Student: The target is a bacterial acetyltransferase of the GNAT family: MAHIGIRSADRPGDLGWIVMAQGAAYAAEHDWNAEYEGLVARIVADFAAGHDPAREAAWIAEADGERAGSIALVADGEPGTARLRILFVAADARGLGLGARLVDTCLDFARAAGYERVVLWTASLLDSARRIYEANGFTLVKETPFRGFGHDLTGQDWVLELDPQ

The starting design is an 87-residue minibinder: SEEDEFTKAETDAAYELFKQFLREKGVSADEFRRSPEVRAAFRRYVEEKSSGDPYLQRRLRHLLEKNGVRWVLRRFKNENGEEDRFN

A model of the two together, with the target as the first chain:
Amino acid sequence: MAHIGIRSADRPGDLGWIVMAQGAAYAAEHDWNAEYEGLVARIVADFAAGHDPAREAAWIAEADGERAGSIALVADGEPGTARLRILFVAADARGLGLGARLVDTCLDFARAAGYERVVLWTASLLDSARRIYEANGFTLVKETPFRGFGHDLTGQDWVLELDPQ
Amino acid sequence: SEEDEFTKAETDAAYELFKQFLREKGVSADEFRRSPEVRAAFRRYVEEKSSGDPYLQRRLRHLLEKNGVRWVLRRFKNENGEEDRFN
């Protein structure tokens, strides 16, 4: 059985790995062009430039001592709302439950930090991520056609209300 | 609780003060992001500018204590057409 775990993304090379691994994987799997890698790079650069560790965090999933996945939680443009970013599981680490564990870690942090809701955006074609969001009670609230990463895509906005009860 | 529920008017007031703070103090959004001292100065600025309305001052203090100050950066980015929603 693989040794798996989740830790803070606070080691040299963690943020660079997120960019490289996601960019390469989605180019291979979906033929997404460098615009996507550039987007991930901008997300991690903003995080590295300064984040509030009490309310924002990023994590690395590991399998057998190797980086295997990522997730981040950051403040959104409304107080009380957090945004889930850069959820990724490497192709050779799928089937180990890492995506669900990453989301659990992220949502536990969001609750402890006192957020009222978590939002995210995804492309409709990312079926595995969709299943994880639905299992956690996220609901799809908007779909928007957009042209990006070299393709005509459907963007989806999802919301989870965090129950204070 | 109901004290942790903030009206649109309250959140908009804090955000307008953020924009005024950047302008008045000559601070960029990037400086705000990087500097805890600048963010602390913003908290003091909100206290000073809202001092004429004690109820609003208490509400804005609670808003920023509960939610931090960094949400204003995301809203600022969205208003300037730089919204980045992708997962």

How does it sit?

Tutor: Every structure here, and every gain, loss or tie, is computed rather than measured. Binder Thr11, Leu63, Asn67 and Trp71 gather around Pro79 in a target loop. Along the binder's fifth helix, Arg70, Arg74, Arg75 and Lys77 form salt bridges with target Glu56, Asp76, Glu78 and Asp46, respectively. The binder's tail, Asp84 to Asn87, reaches target Leu39, Arg85 and Trp121.

Student: With that as the parent sequence, what does T11F/N87I do?

Tutor: It ranks worse. Binder Thr11 touched target Pro79, while the terminal Asn87 hydrogen-bonded to target Trp121 and Tyr133. The candidate cannot be placed reliably, so crowding by phenylalanine and loss of the polar amide are only possible explanations.

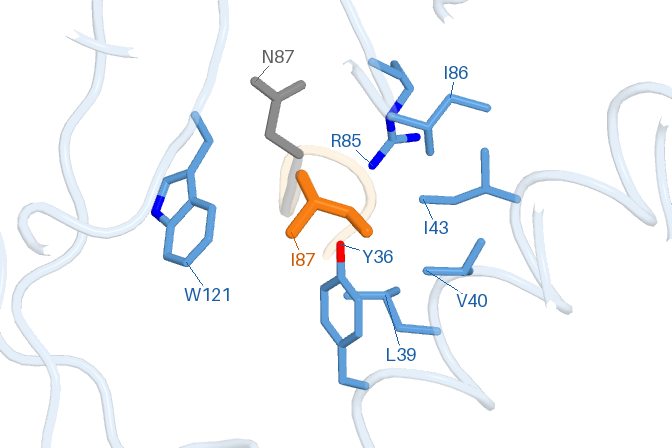
N87I is shown near target Leu39, Arg85 and Trp121, with the old side chain gray, the new one orange and target residues blue. Each close-up shows one of several predicted models, with close polar atoms joined by dashes; the description keeps to bonds found in a majority of the models.

Student: What about D84W/R85V in the tail?

Tutor: It is far less likely to bind, by the model. Binder Asp84 paired with target Arg85, and binder Arg85 with target Asp157. Neither hydrophobic replacement can form a salt bridge, though without a dependable pose the cause stays uncertain.

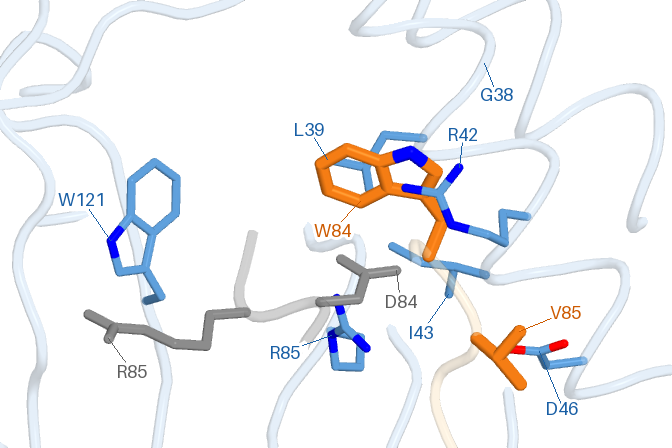
D84W/R85V is laid onto the parent's pose, near target Arg42, Arg85 and Trp121.

Student: And N67S, in the fourth helix?

Tutor: It ranks about the same, so the parent sequence stays. Serine keeps the backbone hydrogen bond to target Arg55 and the contact with Pro79. It loses the hydrogen bond to target Gly80, which therefore seems dispensable.

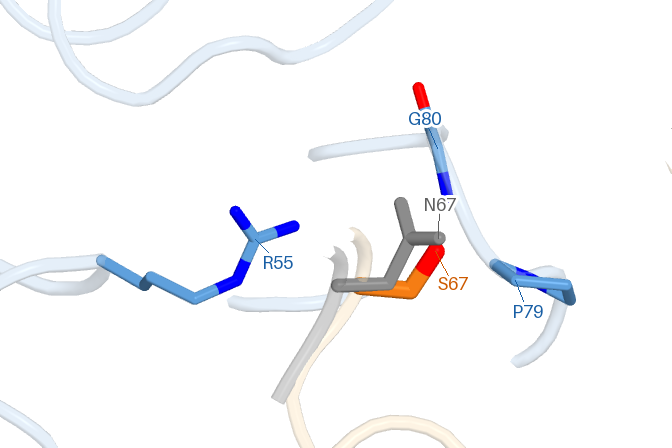
N67S is shown with target Arg55, Pro79 and Gly80.

Student: How does R70N/D84P fare?

Tutor: It ranks better and becomes the parent sequence. Binder Arg70 lay along target Gly50, His51 and Asp52 and paired with Glu56; the shorter asparagine hydrogen-bonds to that glutamate. Binder Pro84 gives up a salt bridge to target Arg85, keeps the backbone bond, and rests against target Leu39 and Arg42. Proline may also steady the tail, but either substitution could carry the gain.

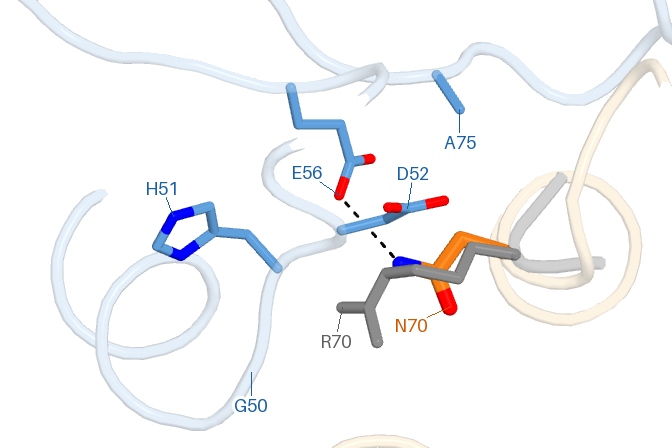
R70N is shown with target Gly50, His51, Asp52 and Glu56.

Student: What happens with L63Y?

Tutor: It is predicted to weaken binding greatly. Leu63, in the binder's fourth helix, rested on target Pro79, and with tyrosine no clear pose emerges. A larger, rigid ring probably fits poorly there.

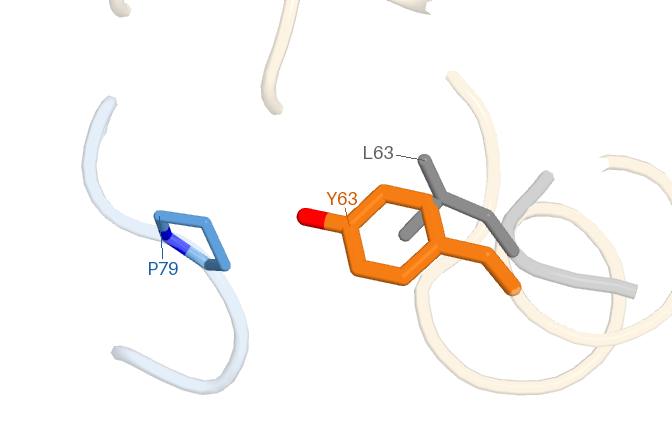
L63Y is shown beside target Pro79.

Student: And T11I/R75Q/F86Y?

Tutor: This candidate ranks far worse, and its placement is uncertain. Binder Thr11 touched target Pro79, and binder Arg75 held target Gly77 and Glu78. Binder Phe86 nestled among target Trp32, Tyr36, Leu39, Trp121 and Phe149. Losing the salt bridge to Glu78 could hurt, as could burying a hydroxyl, but the three substitutions cannot be separated.

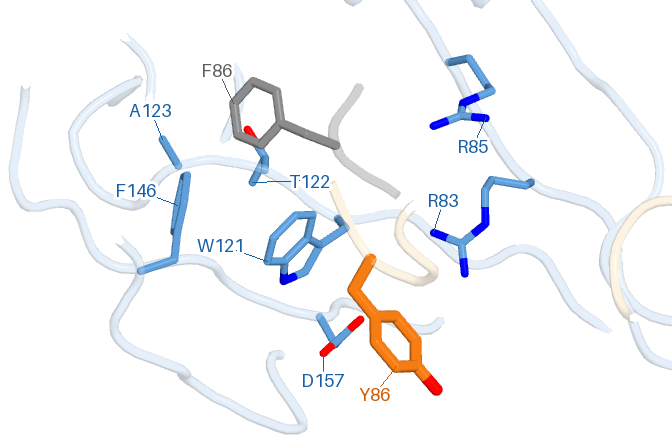
F86Y is laid onto the parent's pose, near target Trp121, Thr122 and Phe146.

Student: What does N78R do in the fifth helix?

Tutor: It is predicted to strengthen binding and is carried forward. Asparagine only grazed target Gly77, whereas arginine reaches target Asp76 for a salt bridge. That attraction apparently outweighs the nearby positive charge of target Arg83.

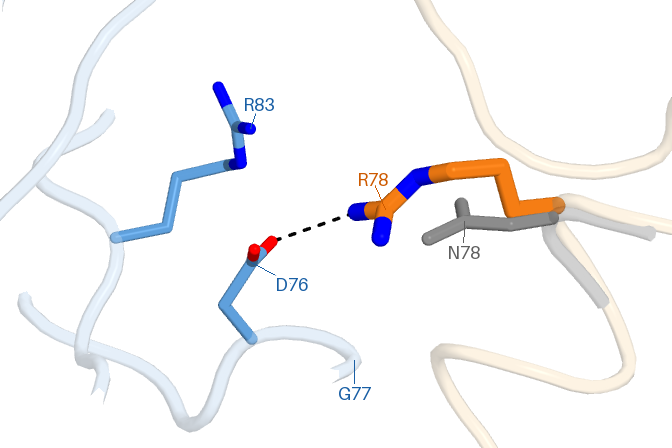
N78R is shown with target Asp76, Gly77 and Arg83.

Student: How about T11V/W71V?

Tutor: It is far less likely to bind, by the model. Binder Trp71 covered target Glu78 and Pro79, with binder Thr11 also against the proline. Valine probably cannot replace the broad indole surface, although there is no trustworthy pose and both positions change together.

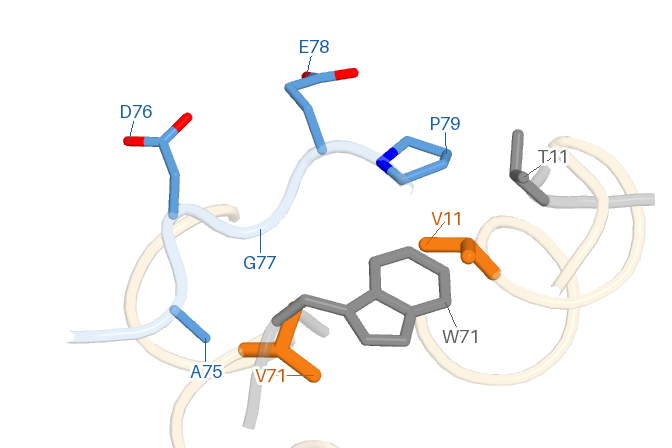
T11V/W71V is shown along target Ala75 to Pro79.

Student: And L63M/N67Y/N70G?

Tutor: It ranks worse. Binder Met63 still touches target Pro79, and binder Tyr67 trades a hydrogen bond to target Gly80 for one to Glu116, with added packing. Glycine loses binder Asn70's hydrogen bonds to target Gly50 and Glu56 and may loosen the helix. Those losses could outweigh the new contacts.

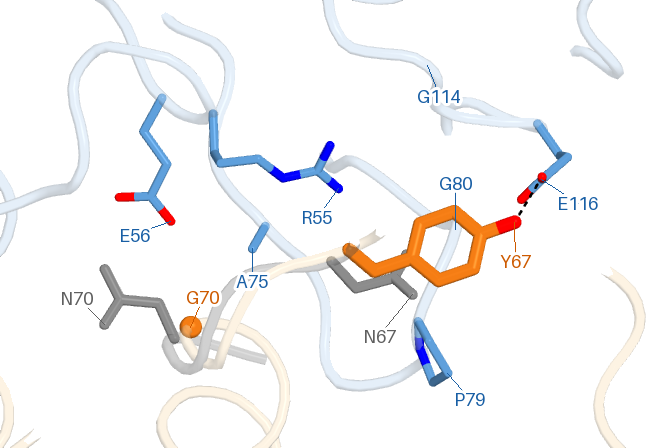
N67Y/N70G is shown with target Arg55, Glu56, Pro79 and Glu116.

Student: What comes of T11L/E82W?

Tutor: It ranks far worse. Leucine keeps the contact with target Pro79, and binder residue 82, which hardly reached target Arg42, now bonds to it through the backbone. Elsewhere the binder gains packing on target Ala49 and Gly50, while its Asn70, Trp71 and Pro84 lose contact with target Gly50, Glu78 and Ile43, respectively. These shifts do not clearly explain so large a drop.

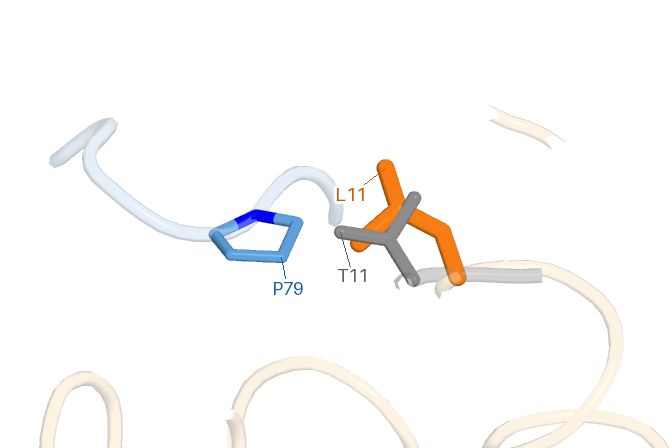
T11L is shown beside target Pro79.

Student: What about N67F/F86S?

Tutor: It is predicted to weaken binding sharply. Binder Phe67 lies against target Arg55, Pro79 and Gly80 but lacks the hydrogen bond to Gly80. Binder Phe86 pressed against target Leu39, Trp121, Thr122 and Phe149, a patch that serine scarcely reaches. Vacating that largely hydrophobic surface is a plausible cause, though not an isolated one.

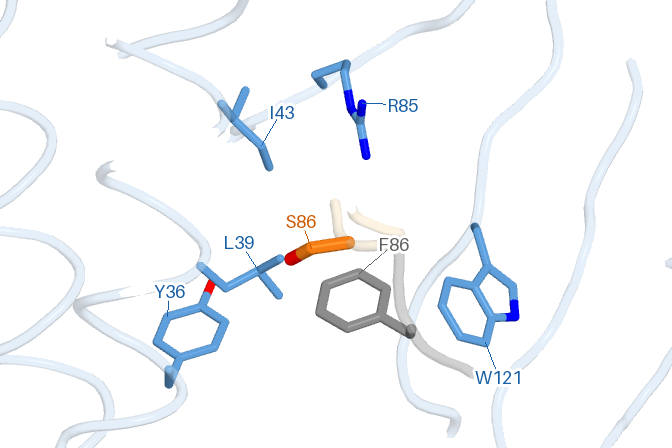
F86S is shown with the parent laid onto the new pose, near target Leu39, Arg85 and Trp121.

Student: And P84V?

Tutor: It ranks about level, and proline stays. Valine keeps the packing against target Leu39, Arg42 and Ile43 and the backbone bond to Arg85, while some charge pairings shift elsewhere. A compact nonpolar side chain seems sufficient, without proline's ring.

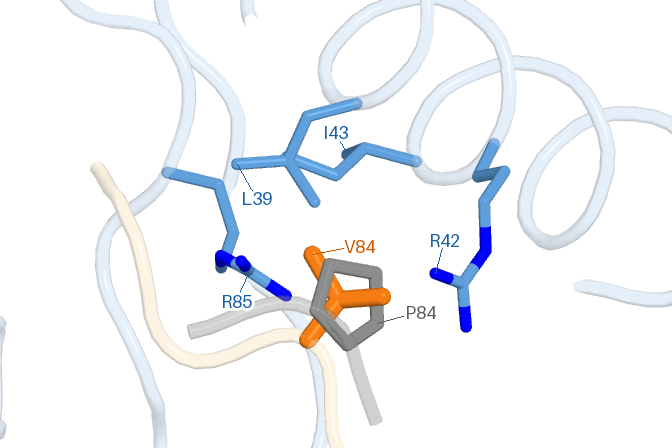
P84V is shown with target Leu39, Arg42, Ile43 and Arg85.

Student: How does E5K/R74M do?

Tutor: It is more likely to bind, by the model, and becomes the parent sequence. Binder residue 5, near the amino terminus, has no lasting target contact either way. Binder Arg74 touched target Val74 and Asp76 and bonded to the Ala75 backbone, but sat near target Arg85. Methionine lies against target Asp76 and Gly77 without that repulsion. This may explain the gain, though Lys5 could contribute through the binder's overall charge.

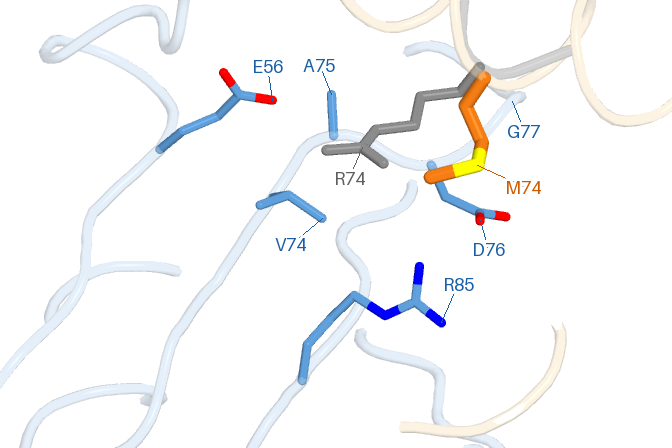
R74M is shown with target Val74, Asp76, Gly77 and Arg85.

Student: And R33N/R39K/N87Q?

Tutor: It ranks better, and all three are kept. In the binder's second helix, Asn33 replaces packing on target Asp46, Ala49 and Gly50 with a hydrogen bond to the Asp46 backbone. In its third helix, Lys39 bonds to the backbone of target Gly50, where arginine had no stable contact. Binder Gln87 lets go of target Leu84, Arg85 and Trp121. The new bonds may compensate, even with binder Asp30 now near target Asp46, but no single substitution can be credited.

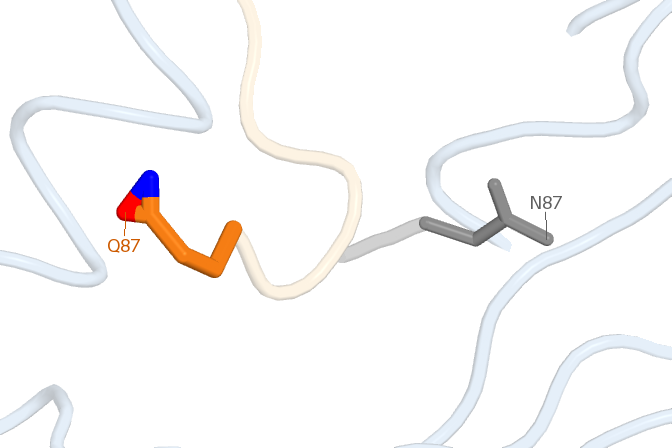
N87Q is shown with the parent laid onto the new pose and no target residue close enough to draw.

Student: What does E82M do?

Tutor: Predicted binding is essentially unchanged, so glutamate stays. In this binder loop it only brushed target Arg42, and methionine finds no steady partner, so there seems little to lose.

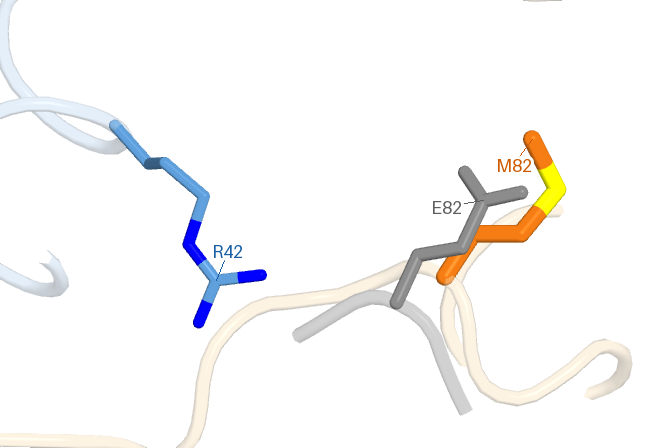
E82M is shown near target Arg42.

Student: How about K66W/F86Y?

Tutor: It ranks far worse and has no reliable pose. Lys66, in the binder's fourth helix, bonded through its backbone to target Arg55, and binder Phe86 lay against target Trp121. Both candidates containing Tyr86 fare badly, which casts suspicion on the hydroxyl, but tryptophan's bulk could also be responsible.

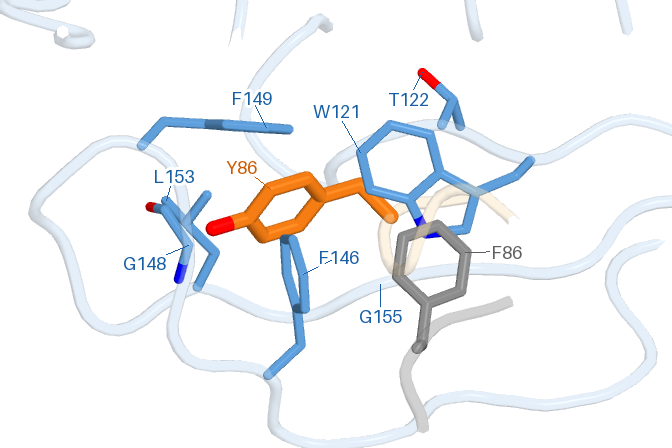
F86Y is laid onto the parent's pose, near target Trp121, Phe146 and Phe149.

Student: And E82G?

Tutor: It is about as likely to bind, by the model, and is not adopted. The faint contact with target Arg42 disappears, again suggesting that this glutamate contributes little.

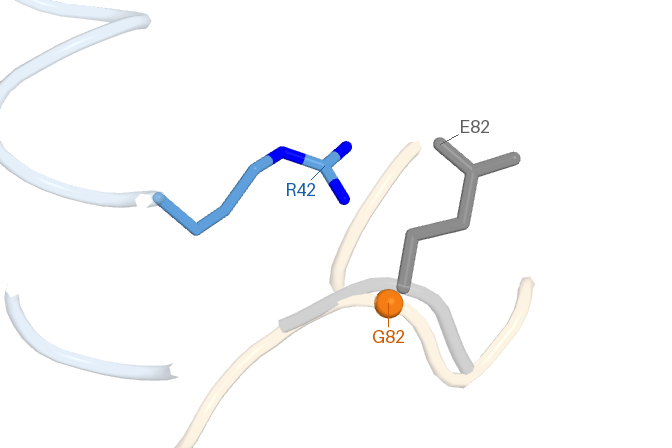
E82G is shown near target Arg42.

Student: What happens with K39H?

Tutor: It is predicted to weaken binding, so lysine stays. Histidine loses the hydrogen bond to the target Gly50 backbone, and binder Asn70 loses its own bond there too. Lysine's long, flexible chain and terminal amine seem better suited to reaching that spot.

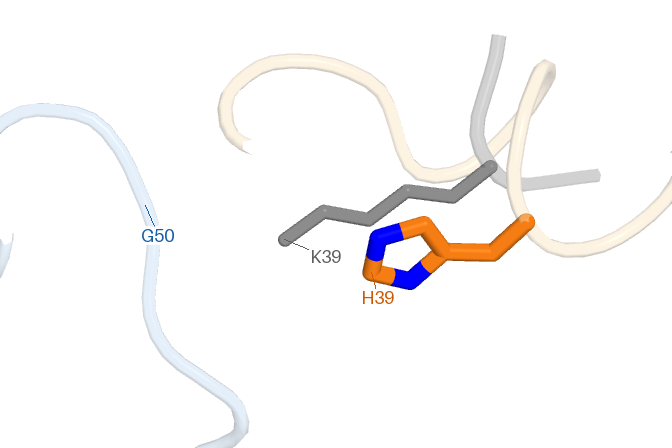
K39H is shown near target Gly50.

Student: Which design comes out best overall?

Tutor: The one carrying E5K/R33N/R39K/R70N/R74M/N78R/D84P/N87Q, which ranks far better than the start and has a confidently predicted interface: SEEDKFTKAETDAAYELFKQFLREKGVSADEFNRSPEVKAAFRRYVEEKSSGDPYLQRRLRHLLEKNGVNWVLMRFKRENGEEPRFQ

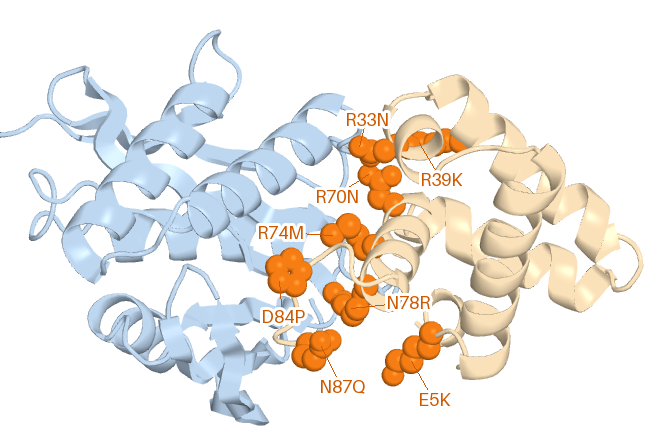
The final complex is shown with the target pale blue, the binder pale orange and side chains that differ from the start as orange spheres.

Student: So what does this target want from a binder?

Tutor: The predictions favor a close fit around target Pro79, supplied by binder Thr11, Leu63, Asn67 and Trp71, with backbone bonds from binder residues 66 and 67 to target Arg55. Serine also serves at 67. They favor positive side chains facing acidic ones: binder Arg75, Lys77, Arg78 and Arg85 meet target Glu78, Asp46, Asp76 and Asp157. Near target Arg85, the best design has a neutral methionine at 74 and a salt bridge from Glu83. Binder Asn33, Lys39 and Asn70 offer hydrogen bonds to the target backbone at Asp46 and Gly50. In the tail, a compact nonpolar residue at 84 suits target Leu39, and phenylalanine at 86 suits target Trp121.

The predictions argue against tyrosine at binder position 63 and histidine at 39. They also discourage replacing binder Thr11, Trp71 or Phe86, or removing the charges at 75 and 85, although that evidence comes only from combined substitutions.